Reshaping a minibinder against a tetratricopeptide repeat protein

The target is a tetratricopeptide repeat protein from Bacteroidota: MASFERIEQIKTFLEKTPEDAFLNYALAIEYIALNKDDEAKSIFVKLIEVQPDYFATYYHLAKLYEREANDSKAIATYEAGINVTKRLGEKHALSELSAALEELTF

The starting binder has 68 residues: MDEEEEEAIREIEEAYQKQRKAVLELADEIFRLAPFADSEAFDEAIDIILSAMSEIDRAYDEAVAQFR

Backbone model:
């Protein structure tokens, strides 16, 4: 559920831990629900920089790039997530990222 | 504020940080999988985690209020 109350709550928690993966991820999801794609994209880009193993980020960032018709960045983002999930042995996430990439490149 | 009060505040702060860290680490493990789970379950889990964070903050505020 998207709401301005949840956004403000998350921002308050982020004051103490500004780089926390979950809090930033949740904030970005709220921004997506409000059609604030640029704000969500900025958060996900930073999450990849500071926590590259937080592989949920790659799926959502790639979807944002698809939505703005930037297929080359979407493909690169899926591929980065696939590499991370292979290294971590995350078979389910790997399968889902691979399926999303196949759908895009068909 | 005397040494005993300073030590009590330090212990409350340490407990607060430990509880906060535990909740966020659990959230991190859950939400690594989030795009691969039901979106309704995902939204509900966010609410549960944020509620737990709020309770931890309120307990901290209440505990330290006796020393203000």

The site is mostly helical. On the target, F13, F22, L23 and Y25 offer nonpolar surface, with charged R6, K16, D20 and E30 nearby, and the site continues across Y54, Y59 and E96. The binder meets it with two helices and their connecting loop.

All structures and binding changes here are computational predictions, not measurements. Each design makes replacements in the parent, the best binder so far, and is compared with it.

We begin with A37→G, at a loop position with no steady target contact. Here is what it does: predicted affinity stays about the same, so the parent stands. Glycine only grazes target Y59 and H60, and the lost methyl group seems to matter little.

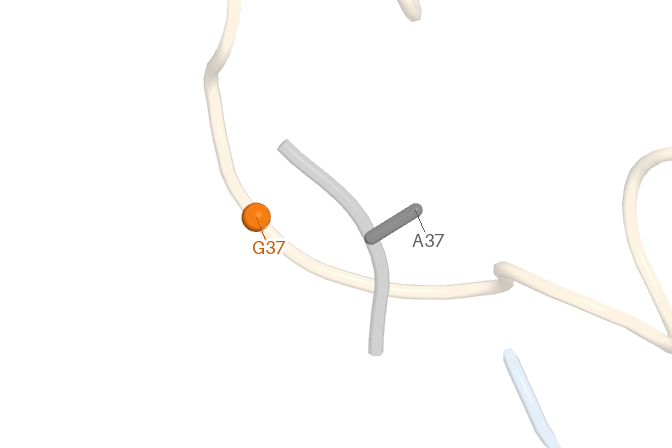
A37→G, with the old binder overlaid on the new pose and no target residue close enough to draw; close-ups show old side chains gray, new ones orange and target residues blue. Throughout, dashed lines are the polar contacts of just the one model drawn; only those that persist from model to model count as bonds in the text.

Next comes F31→L + A45→L. F31, in the first helix, rests on target F22 and Y25, while A45, in the second, has no steady contact. The pair leaves the binder predicted to bind more tightly, and becomes the parent. L31 meets target Y25, Y54 and A56, L45 takes up F22, and binder D28 gains a hydrogen bond to Y54. The leucines may share this aromatic surface better, though neither can be credited alone.

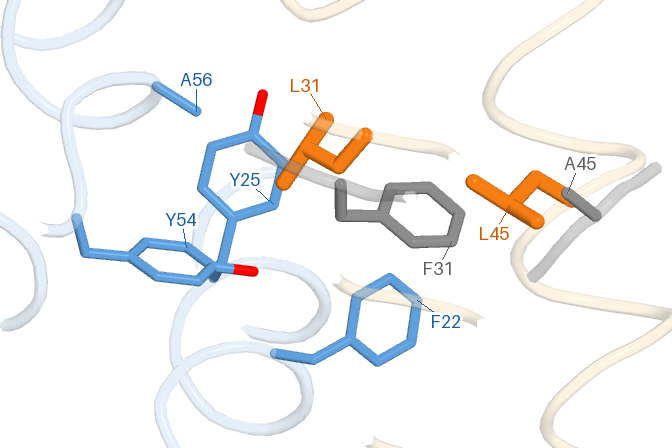
F31→L + A45→L beside target F22, Y25, Y54 and A56.

In A27→E + F42→Y, the old alanine touches target F22 and the phenylalanine touches Y25 and I29. The result is a looser predicted binder than the parent and is dropped. Both positions keep those partners, but E27 sits near the like charge of target D20, and the new D28 and L45 contacts disappear. Repulsion could be responsible, as could the added hydroxyl.

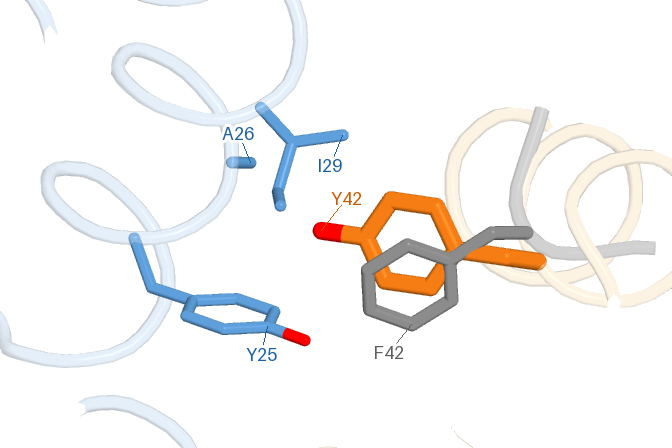
F42→Y beside target Y25, A26 and I29.

M53→F alters a second-helix residue lying against target F13. It lowers predicted affinity sharply, and methionine stays. The ring keeps F13 and reaches target L23, but binder R20, L24 and L45 each lose packing. A rigid ring may displace neighbours that flexible methionine accommodates.

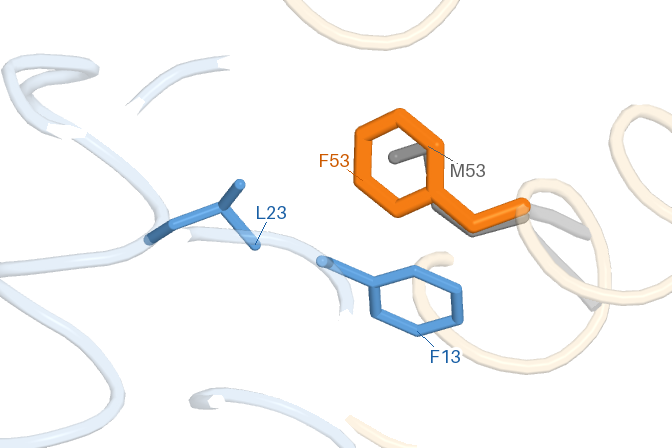
M53→F beside target F13 and L23.

F36→I changes the loop residue that covers target A56, Y59, A93, E96 and L97. Modelled binding is tighter, and this design becomes the parent. Isoleucine gives up L97 and adds H60, while the backbone at binder positions 36 and 37 now hydrogen-bonds to E96. The smaller side chain probably lets the loop settle into a better position.

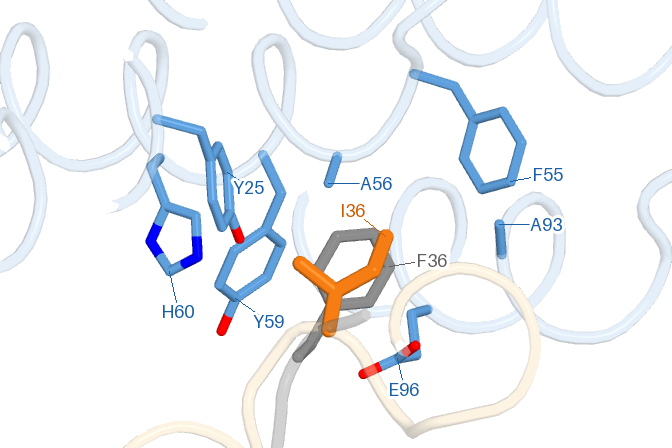
F36→I among target Y25, F55, A56, Y59, H60, A93 and E96.

With I46→W, the residue replaced is a second-helix isoleucine touching target R6, F22 and A26. The design is a looser predicted binder and is set aside. Tryptophan retains only F22, and binder F42 loses its hold on F22, Y25 and A26. The large ring likely crowds this spot.

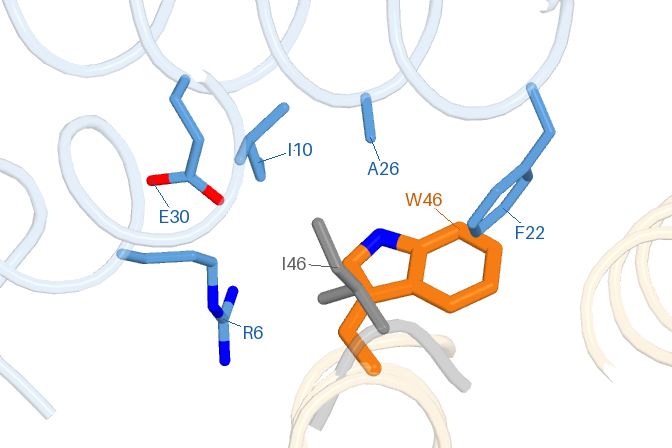
I46→W among target R6, I10, F22, A26 and E30.

A34→M falls in the loop, where alanine makes no steady target contact. It raises predicted affinity and is carried forward. Methionine makes no steady contact either, so the contacts do not explain the gain.

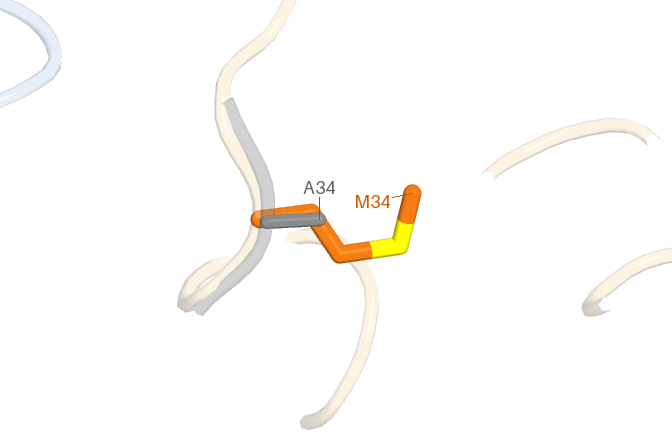
A34→M, with no target residue close enough to draw.

Y16→E replaces a first-helix tyrosine leaning on target K16. It leaves predicted binding about as tight, and the parent is retained. Glutamate forms a salt bridge with K16, but binder R20 loses its hydrogen bonds to the target. The gain and loss may cancel.

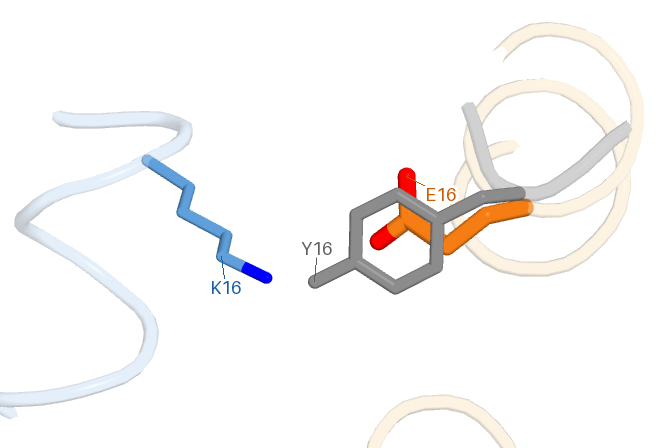
Y16→E beside target K16.

Now take P35→Q + I36→R. The proline touches target H92, and the isoleucine sits among A56, Y59, H60, A93 and E96. This is a far looser predicted binder than the parent and is discarded. Q35 keeps H92, but R36 holds only Y59 and E96, and binder A37 loses its contacts. Losing proline's stiffness or putting charge in place of nonpolar packing could each unsettle the loop.

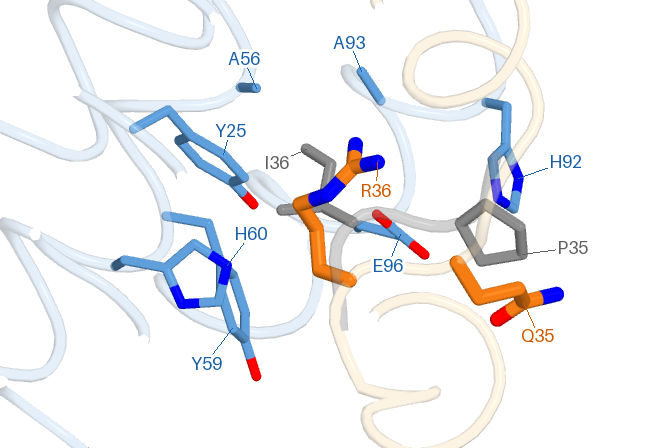
P35→Q + I36→R among target Y25, A56, Y59, H60, H92, A93 and E96.

I46→L returns to the isoleucine against target R6, F22 and A26. Predicted affinity is essentially unchanged, so isoleucine remains. Leucine keeps those partners and adds E30. Unlike tryptophan, it matches the original's size, which probably explains the tolerance.

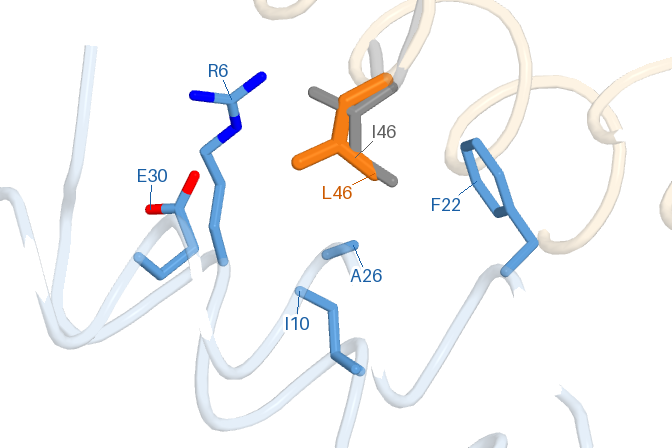
I46→L among target R6, I10, F22, A26 and E30.

L24→N changes a first-helix leucine nestled against target D20 and L23. It leaves the binder predicted to bind less tightly and is not kept. Asparagine hydrogen-bonds to D20 but releases L23, while binder Y16 and R20 lose contacts. The new bond apparently cannot repay the lost nonpolar packing.

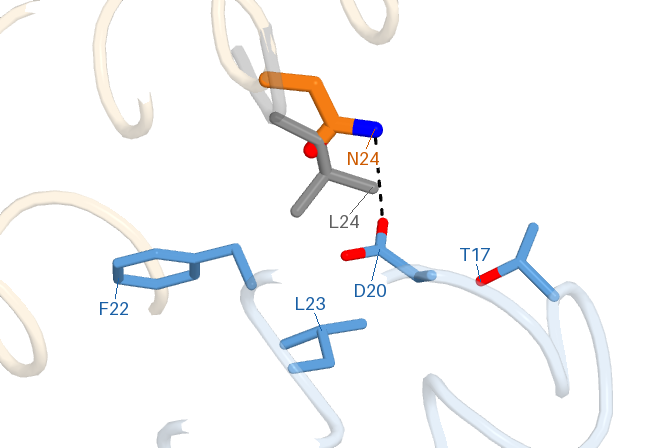
L24→N beside target T17, D20, F22 and L23.

A27→E now appears alone, replacing the alanine against target F22. The result is a far looser predicted binder, and alanine stays. Glutamate still touches F22 but again approaches target D20, and binder Y16 and R20 lose contacts despite a new salt bridge from binder D57 to target K16. Charge repulsion and added bulk are plausible causes, and may also have hurt the earlier pair containing this replacement.

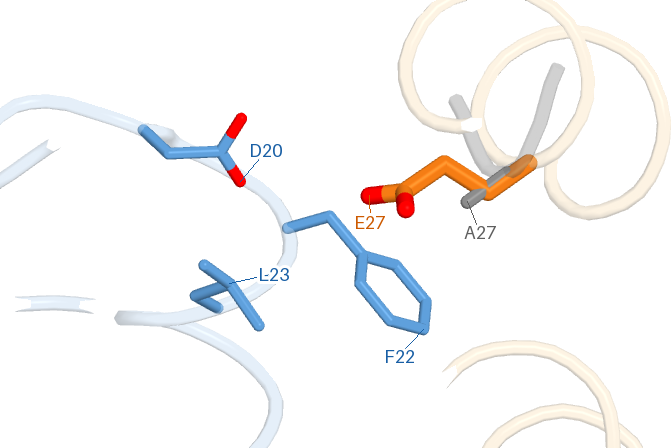
A27→E beside target D20, F22 and L23.

L50→I alters a second-helix residue surrounded by target R6, Q9, I10 and F13. It keeps predicted affinity about level, and the parent stands. Isoleucine holds the same partners, which probably matters more than the loss of binder S54's hydrogen bond to Q9.

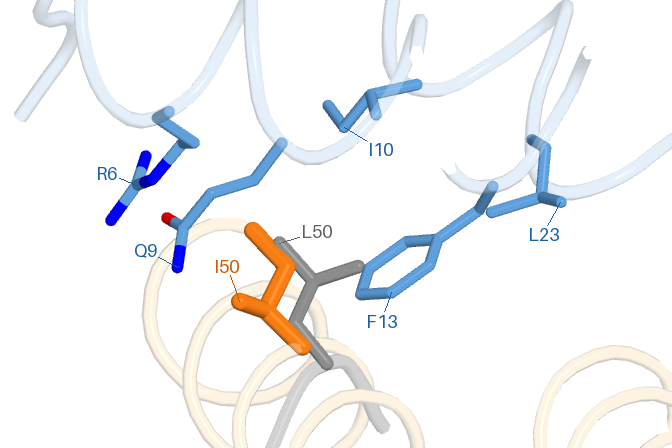
L50→I among target R6, Q9, I10, F13 and L23.

I46→P again replaces the contact with target R6, F22 and A26. Modelled binding is much weaker, and the design is dropped. Proline touches only A26, and binder F42 loses F22. Proline also lacks the backbone hydrogen a helix needs, so it likely distorts the helix while underfilling the space.

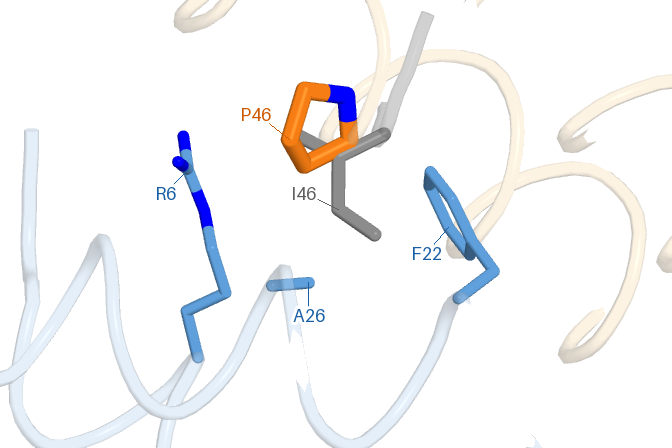
I46→P beside target R6, F22 and A26.

R20→Q removes a first-helix arginine that leans on target K16 and hydrogen-bonds to T17 and the F13 backbone. The design is about as tight a predicted binder as the parent, which is retained. Glutamine merely brushes F13, but binder Y16, L24 and M53 gain contacts, perhaps in compensation.

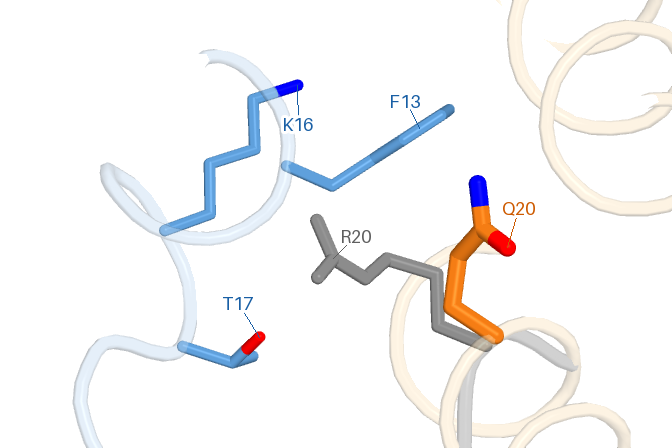
R20→Q beside target F13, K16 and T17.

In Q17→L + D47→S, the first-helix glutamine has no steady target contact, and the second-helix aspartate forms a salt bridge with target R6. Together they leave predicted affinity about unchanged and are not adopted. L17 makes no steady contact and S47 scarcely reaches R6. The bridge may be dispensable, unless leucine masks its loss.

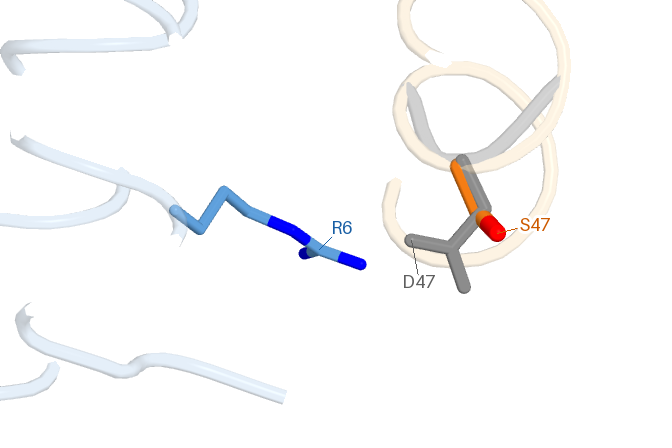
D47→S, from the paired design, beside target R6.

D47→S alone tests that salt bridge to target R6. Predicted binding is again about as tight, and the parent stands. Serine only grazes R6, so no masking by L17 is needed. Binder D43 also pairs with R6 in the parent, which may make D47 redundant.

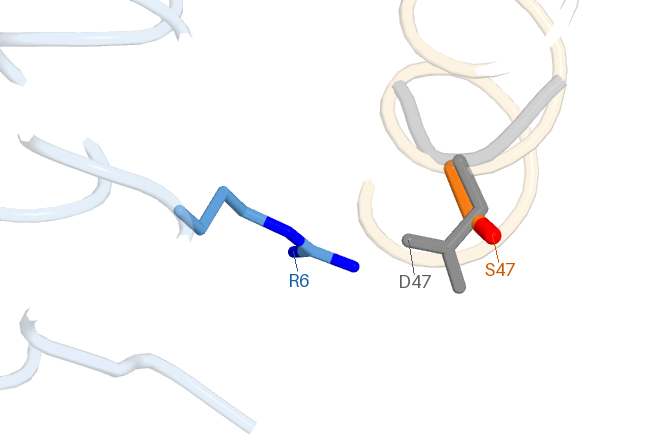
D47→S alone beside target R6.

L50→F puts a ring where leucine meets target R6, Q9, I10 and F13. The result matches the parent closely in predicted binding and is not adopted. Phenylalanine keeps those partners and adds L23, while binder I46 loses target A26. This position seems to accept varied nonpolar shapes without rewarding extra bulk.

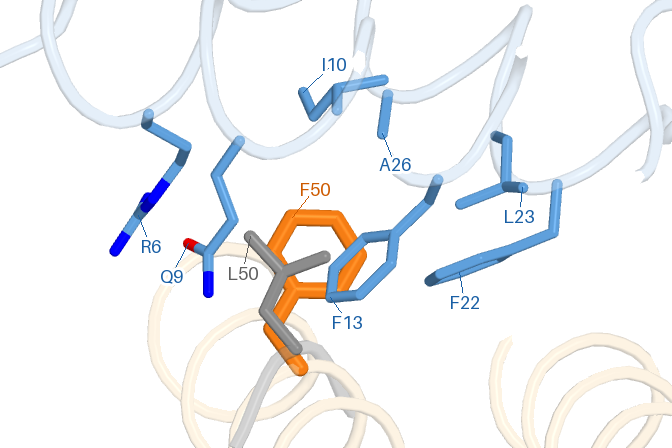
L50→F among target R6, Q9, I10, F13, F22, L23 and A26.

L24→E revisits the leucine against target D20 and L23. It lowers predicted affinity, so leucine stays. Glutamate loses L23 and brings negative charge close to D20. Since neutral asparagine also fares worse, lost nonpolar packing is the likely shared cause, with repulsion a possible addition.

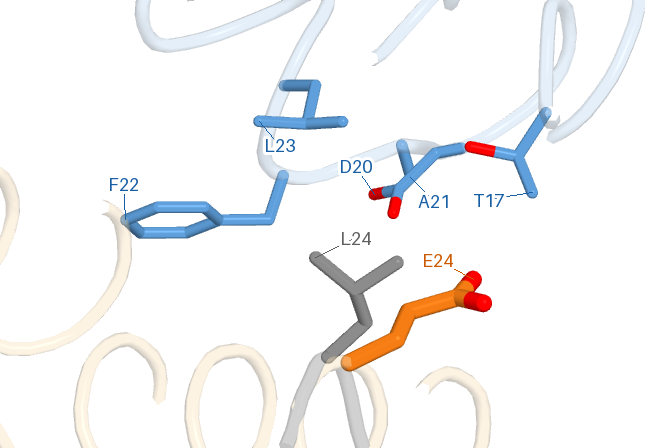
L24→E beside target T17, D20, A21, F22 and L23.

The best design carries F31→L + A34→M + F36→I + A45→L. It is predicted to bind far more tightly than the start, with a confidently modelled interface. Its sequence is: MDEEEEEAIREIEEAYQKQRKAVLELADEILRLMPIADSEAFDELIDIILSAMSEIDRAYDEAVAQFR

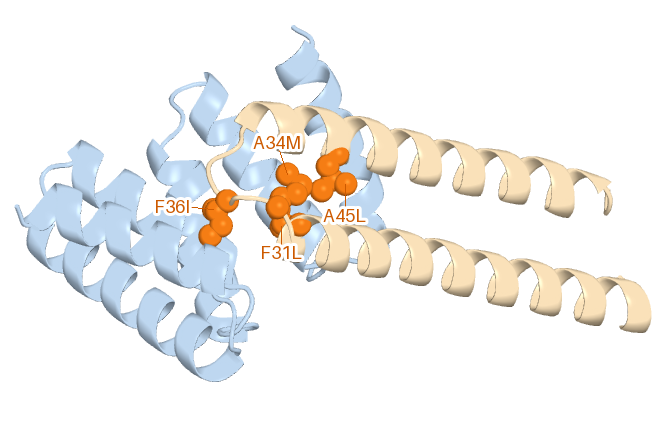
The final complex, with the target pale blue, the binder pale orange and side chains that differ from the start as orange spheres.

For this target, the predictions favor well-fitted nonpolar side chains. Binder A27, F42, L45, I46 and I49 gather around target F22, while L31 meets Y25 and Y54, with the two leucines supported only as a pair. Binder position 46 suits isoleucine or leucine, 24 suits leucine, and 53 prefers methionine to phenylalanine against target F13. Position 50 accepts leucine, isoleucine or phenylalanine. In the loop, the predictions favor isoleucine at 36, with the backbone bonded to target E96, and methionine at 34 for reasons that remain unclear.

The polar contacts of binder R20 and D47 appear individually expendable, and a salt bridge from position 16 brings no clear predicted gain. The predictions argue against glutamate at 24 or 27 near target D20, asparagine at 24, tryptophan or proline at 46, and the combination of Q35 with R36. Above all, they favor a side chain that fits without costing its neighbours their packing.